# Side-chain replacements in a nanobody against a Streptomyces protein

The target is an SH3 domain-containing protein from Streptomyces, possibly just one domain of it.

Target sequence: MHLTRRLFTTAAAFVLATALSTAPPAAAAPTASAPCTSMWKAAHKVAVRKPAGNEGPVATTASPLVRYLRRGEKVRSCVVAIGRGGRSAYQECGGGSQWRIVLGGQVPARCLKRARP

Starting nanobody, numbered sequentially along the chain: EVQLLESGGGLVQPGGSLRLSCAASGFTFSKYKLSWVRQAPGKGPEWVSGIDGKGGFIYYARSVEGRFTISRDNSKNTLYLQMNSLRAEDTAVYYCAKGSKRMHPPGAQNVDHRGQGTLVTVSS

Backbone model:
């Protein structure tokens, strides 16, 4: 008996097709997510940072700067990331360790507030 | 042969909790990122949460952040998803998924295997 492999697509765009496998062969596939529609707004100027190749996948306050968000700038994000053991800690915006994934990099999650699209 | 076996699904009322488990075999468990993916009736698959091989980096989709907790026990080759404050929208088949060890993009997963799934129904 073969494990069922289901094909998933990873996309930022609308996905119209659903892959269903109810009976036979197993298939492994990349995960497709619904398009991200959650908007977030910077309360003040805040750095967008991207981990260097040897830093692991979650940014720190020492990670290379990519750009700044300006006060009031809106960005789309549907994922937060955490580096456990304090490695992703920051003191900005009241402190925290969660980083919100945005286009081009990561931002301390506490520096963003939920916004309307 | 890679095997992933999900369990712990069932019927629960809104606001309730469930803990899903995924027993893994056929690969060096601690070397691979693992994730939970769900598929609601009539919808495409949705990535829910991911965790790296050592458990040091954890990722959540916005739809579950603050309510779900992913964890792994590398001594038991088991992945977990604690689901709290469940809503009708959480009704889906939940799959345990093994990623490629070379993939690190937050939120996006390159799944090479997944299990048969466990059904979670949130209904009053």

All structures and binding effects described here are computed predictions, and none has been measured.

## 1. Position 58

What happens if we change I to L at position 58, in the binder's CDR2 loop? Predicted binding is much stronger. Both residues form a backbone hydrogen bond with target I82 and rest against target R84, so the contacts do not explain the gain. The binder does shift, and moving the side chain's branch away from the backbone may let it settle better. This design becomes the reference, the best so far, on which further replacements are made.

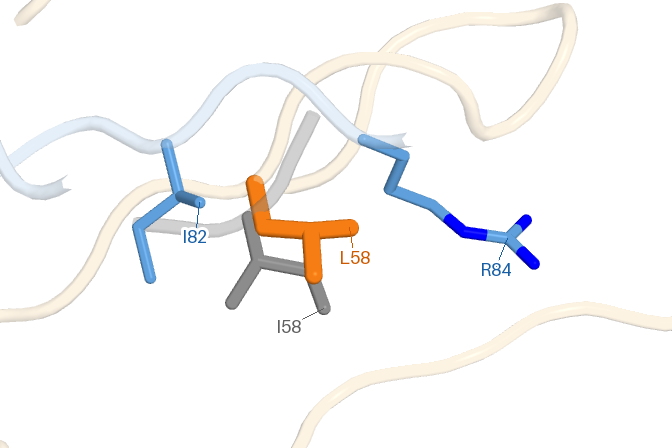
I to L at position 58, with the old side chain in gray, the new one in orange, and target I82 and R84 in blue. Each close-up shows one of several predicted models, with close polar atoms joined by dashes; a bond that most other predictions lack is treated as absent in the text.

## 2. Positions 56 and 108

What comes of pairing G to K at position 56, in CDR2, with A to L at position 108, in CDR3? Together they are predicted to strengthen binding, and both enter the reference.

The binder moves, but its K56 keeps the backbone hydrogen bond to target R84 and now lies against target R87. The charges are alike, though contact along lysine's hydrocarbon stem may offset the repulsion. Binder L108 reaches target T31, A32 and S33, where alanine had no lasting contact. Neither replacement can be credited alone.

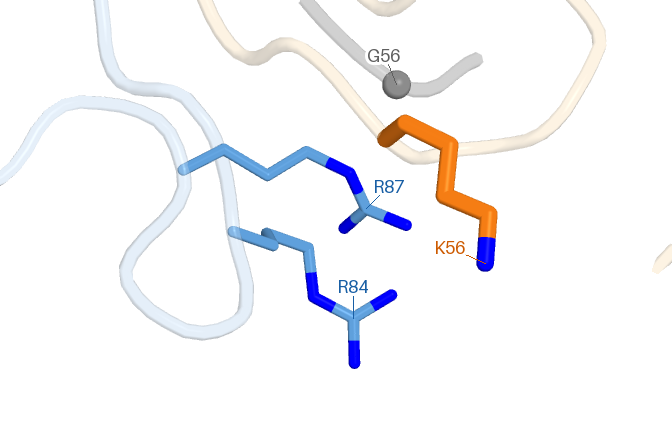
G to K at position 56, with target R84 and R87.

## 3. Position 57

Does a single hydroxyl matter, as in F to Y at position 57 of CDR2? The replacement is predicted to improve binding, and it is carried forward. Either ring sits against target G56, P57, V58, G83 and R87. The pose shifts without giving the ring new partners, so the cause is unclear; perhaps the hydroxyl suits the partly polar surroundings of loop backbone and arginine.

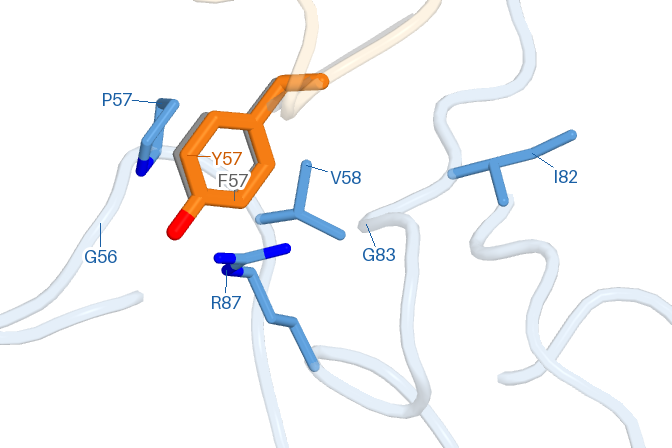
F to Y at position 57, with target G56, P57, V58, I82, G83 and R87.

## 4. Position 58

How does an unbranched chain fare, with L to M at position 58? Predicted binding is about the same. Methionine preserves the backbone bond to target I82 and the contact with target R84, and also nestles against I82. That added contact brings no evident benefit, and the reference keeps leucine.

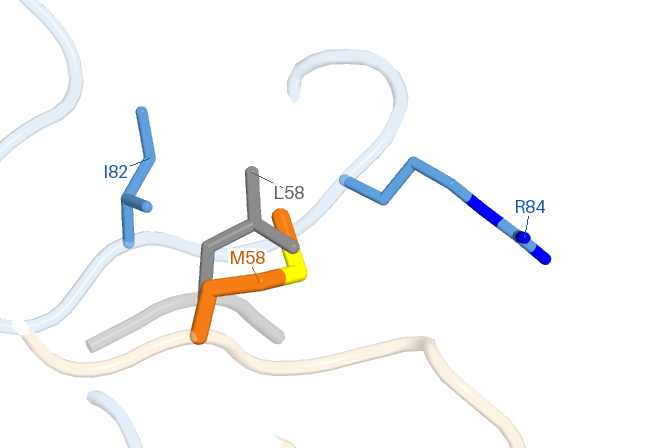
L to M at position 58, beside target I82 and R84.

## 5. Position 57

What would you expect from Y to L at position 57? It is predicted to weaken binding greatly. Tyrosine lay across target G56, P57, V58, G83 and R87, whereas the leucine variant cannot be placed reliably on the target. A flat ring probably covers this glycine and proline surface in a way that a shorter, branched chain cannot. Tyrosine stays.

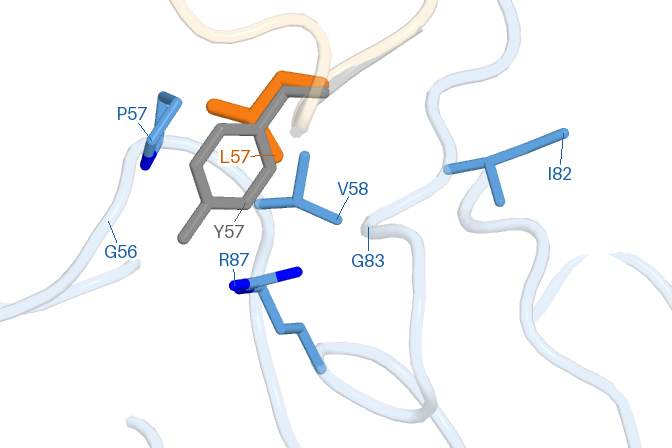
Y to L at position 57, with the variant superimposed on the earlier pose near target G56, P57, V58, G83 and R87.

## 6. Positions 57 and 108

Suppose we combine Y to F at position 57 with L to M at position 108: what follows? The pair is predicted to impair binding and is set aside. In a shifted pose, phenylalanine touches the same target residues as tyrosine. Binder L108, which meets target P30 in the current reference, gives way to a methionine with no stable partner. Step 3 suggests that losing the hydroxyl accounts for at least part of the decline.

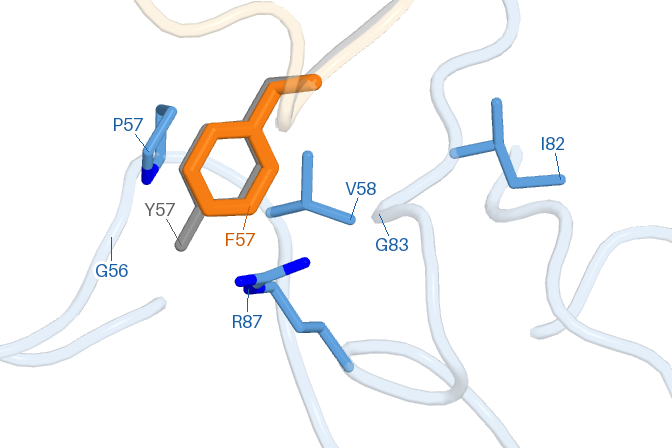
Y to F at position 57, with the old binder overlaid on the new pose near target G56, P57, V58, G83 and R87.

## 7. Position 108

What about a small polar residue, with L to S at position 108? This is predicted to be harmless, though no improvement, so the reference stands. Serine gives up the contact with target P30, the binder moves, and its P106 parts from target I101. These contacts appear to contribute little, or the new pose compensates for them.

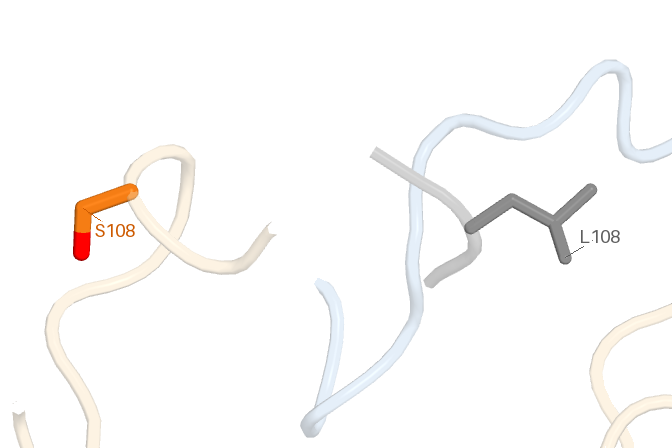
L to S at position 108, with the old binder overlaid on the new pose and no target residue near enough to show.

## 8. Position 108

And a large aromatic residue, with L to F at position 108? Predicted binding is again essentially unchanged. Phenylalanine finds no lasting substitute for the contact with target P30. As the pose adjusts, binder P106 leaves target I101, while binder W47, in the framework, gains a backbone hydrogen bond to target S33. Position 108 seems tolerant of very different sizes, and leucine remains.

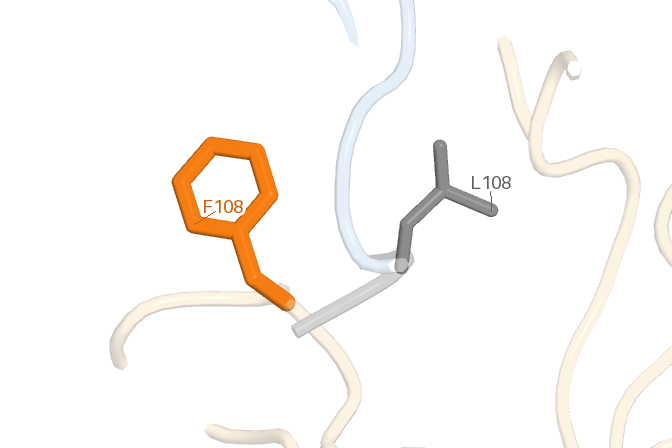
L to F at position 108, with the old binder superimposed on the new pose and no target residue within drawing range.

## 9. Position 58

What does a positive charge do, as in L to K at position 58? Predicted binding is far weaker. Leucine bonded to the backbone of target I82 and leaned on target R84, but with lysine no dependable bound arrangement emerges. A likely reason is that a nonpolar contact has been exchanged for a like charge beside that arginine. The replacement is dropped.

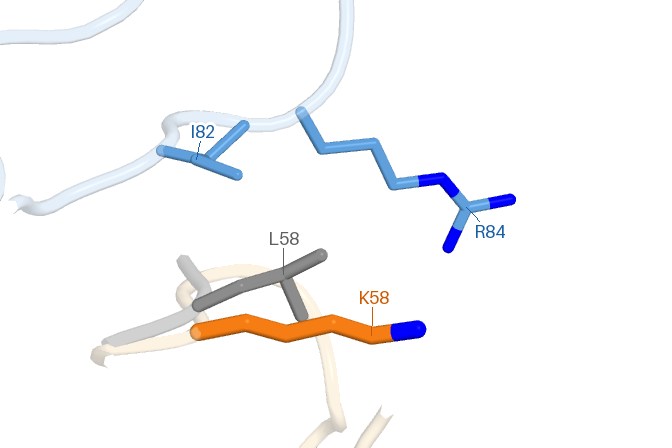
L to K at position 58, with target I82 and R84.

## 10. Position 57

How does a different ring compare, with Y to H at position 57? It is predicted to diminish binding sharply, so tyrosine is retained. The modelled complex is too uncertain to show what histidine touches. Its smaller, more polar ring may cover target P57, V58 and their neighbours poorly; being aromatic is apparently not enough.

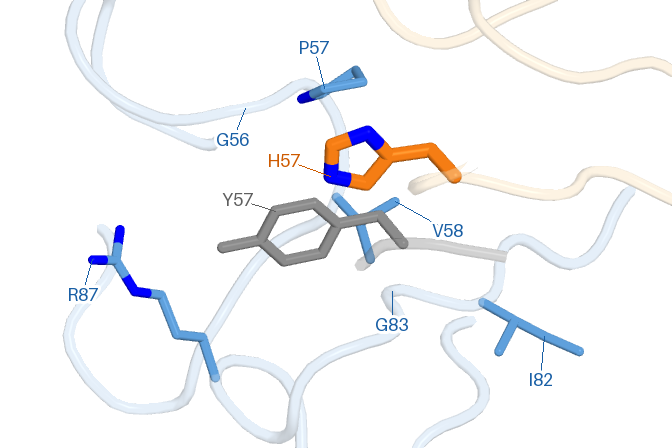
Y to H at position 57, among target G56, P57, V58, I82, G83 and R87.

## 11. Position 109

What if we shorten an amide in CDR3, with Q to N at position 109? The replacement is predicted to be neutral and is not adopted. Neither residue holds a persistent contact with the target. Elsewhere, binder W47 gains a backbone hydrogen bond to target S33 and binder P106 loses touch with target I101, with no clear net effect.

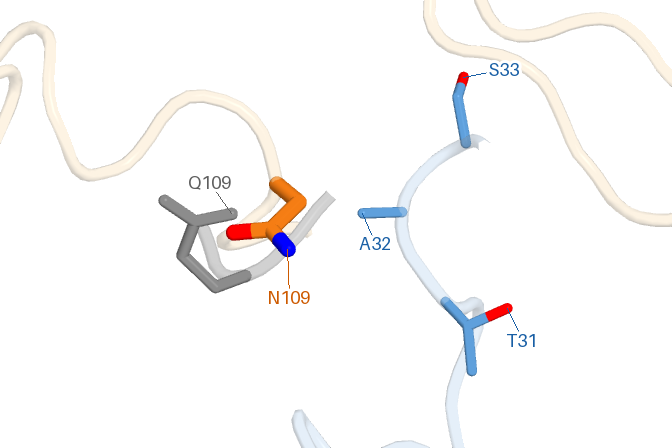
Q to N at position 109, with target T31, A32 and S33.

## 12. Position 109

Does a ring behave differently there, with Q to H at position 109? Predicted binding stays about level. Like glutamine, histidine does not settle against the target, which is probably why neither replacement at this position matters much. The reference keeps glutamine.

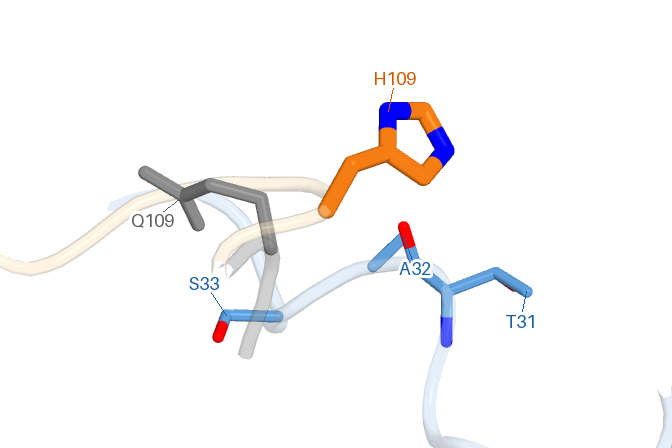
Q to H at position 109, with target T31, A32 and S33.

## 13. Position 57

Where does Y to I at position 57 lead? This replacement is predicted to be very harmful and is discarded. Tyrosine's fit against the target loops gives way to a complex with no trustworthy placement. Taken with leucine and histidine, the result suggests a need for a broad six-membered ring, which hydrophobic character alone cannot meet.

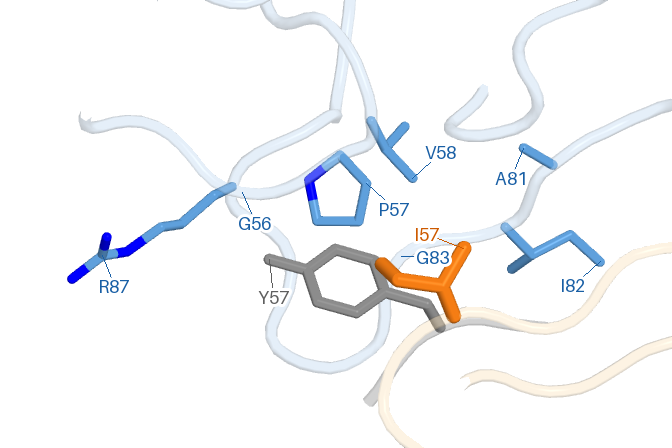
Y to I at position 57, with target G56, P57, V58, A81, I82, G83 and R87.

## 14. Position 58

How about L to R at position 58? It is predicted to impair binding severely, and leucine stays. Arginines can sometimes stack on one another, but no credible pose emerges here to replace leucine's contacts with target I82 and R84. Since methionine is tolerated while lysine and arginine are not, positive charge near target R84 is a likelier cause than flexibility.

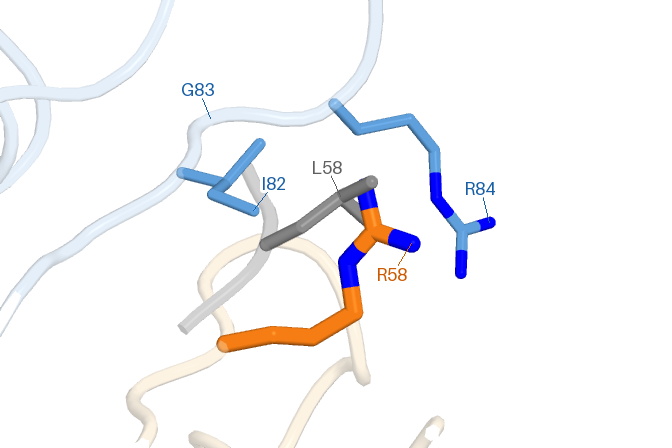
L to R at position 58, with target I82, G83 and R84.

## 15. Positions 57 and 107

What results from Y to F at position 57 together with G to P at position 107, in CDR3? Predicted binding is weaker, and neither is kept. Phenylalanine retains tyrosine's partners, and proline reaches target V79, where glycine had no regular contact. Given step 3, the missing hydroxyl is a plausible cause, but proline's own effect cannot be separated out.

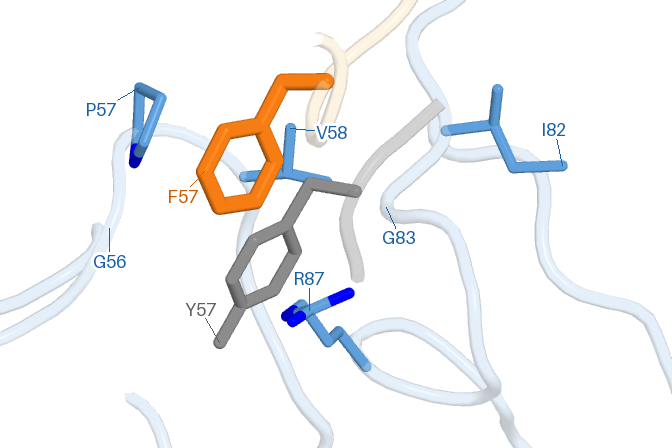
Y to F at position 57, beside target G56, P57, V58, I82, G83 and R87.

## 16. Position 106

What is the effect of P to Y at position 106, also in CDR3? It is predicted to boost binding, and it joins the reference. Both residues rest on target V79 and I101, so the partners alone do not explain the difference. The larger ring may cover these nonpolar strand residues more fully, or removing proline may let the loop relax.

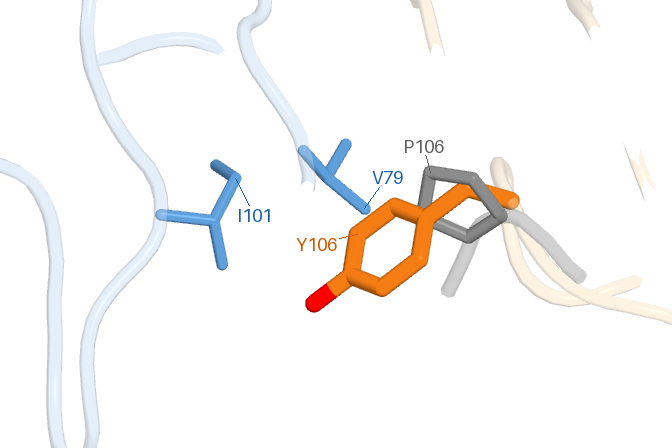
P to Y at position 106, with target V79 and I101.

## What the target wants from a binder

The best design overall comes from step 16. It carries G to K at position 56, F to Y at position 57, I to L at position 58, P to Y at position 106 and A to L at position 108. Its interface is modelled with confidence, and its predicted binding is far stronger than that of the starting nanobody.

Final sequence: EVQLLESGGGLVQPGGSLRLSCAASGFTFSKYKLSWVRQAPGKGPEWVSGIDGKGKYLYYARSVEGRFTISRDNSKNTLYLQMNSLRAEDTAVYYCAKGSKRMHPYGLQNVDHRGQGTLVTVSS

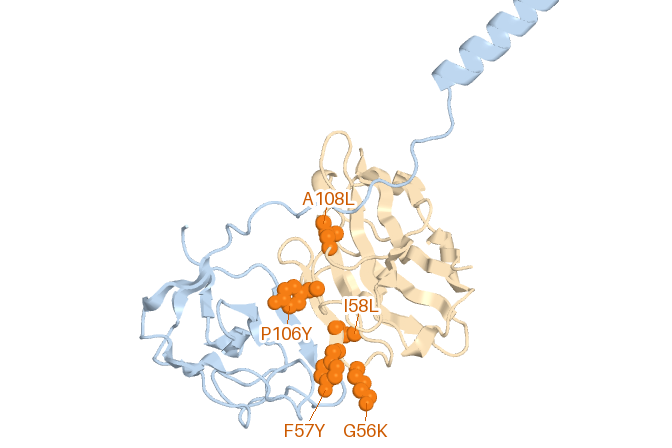
The whole final complex, with the target in pale blue, the binder in pale orange and the side chains that differ from the start as orange spheres.

The predictions favor a binder that runs alongside target C78 to R84, backbone to backbone. Binder K56, L58, Y60 and R62 hydrogen-bond with target R84, I82, V80 and C78, respectively. In the binder's framework, W47 covers target V79 and E65 forms a salt bridge with target R100, although no step tests those residues.

Among side chains, binder positions 57 and 58 matter most. Position 57 favors a broad aromatic ring against the target's loops, with tyrosine ahead of phenylalanine. Position 58 favors a nonpolar chain that does not branch next to the backbone, either leucine or methionine. At binder position 106, tyrosine is preferred to proline over target V79 and I101.

Lysine at binder position 56 is accommodated beside target R87, though it is never tested alone. Binder positions 108 and 109 show little preference among the single replacements tried. The choices to avoid, by these predictions, are leucine, isoleucine or histidine at position 57, and isoleucine or a positive charge at position 58.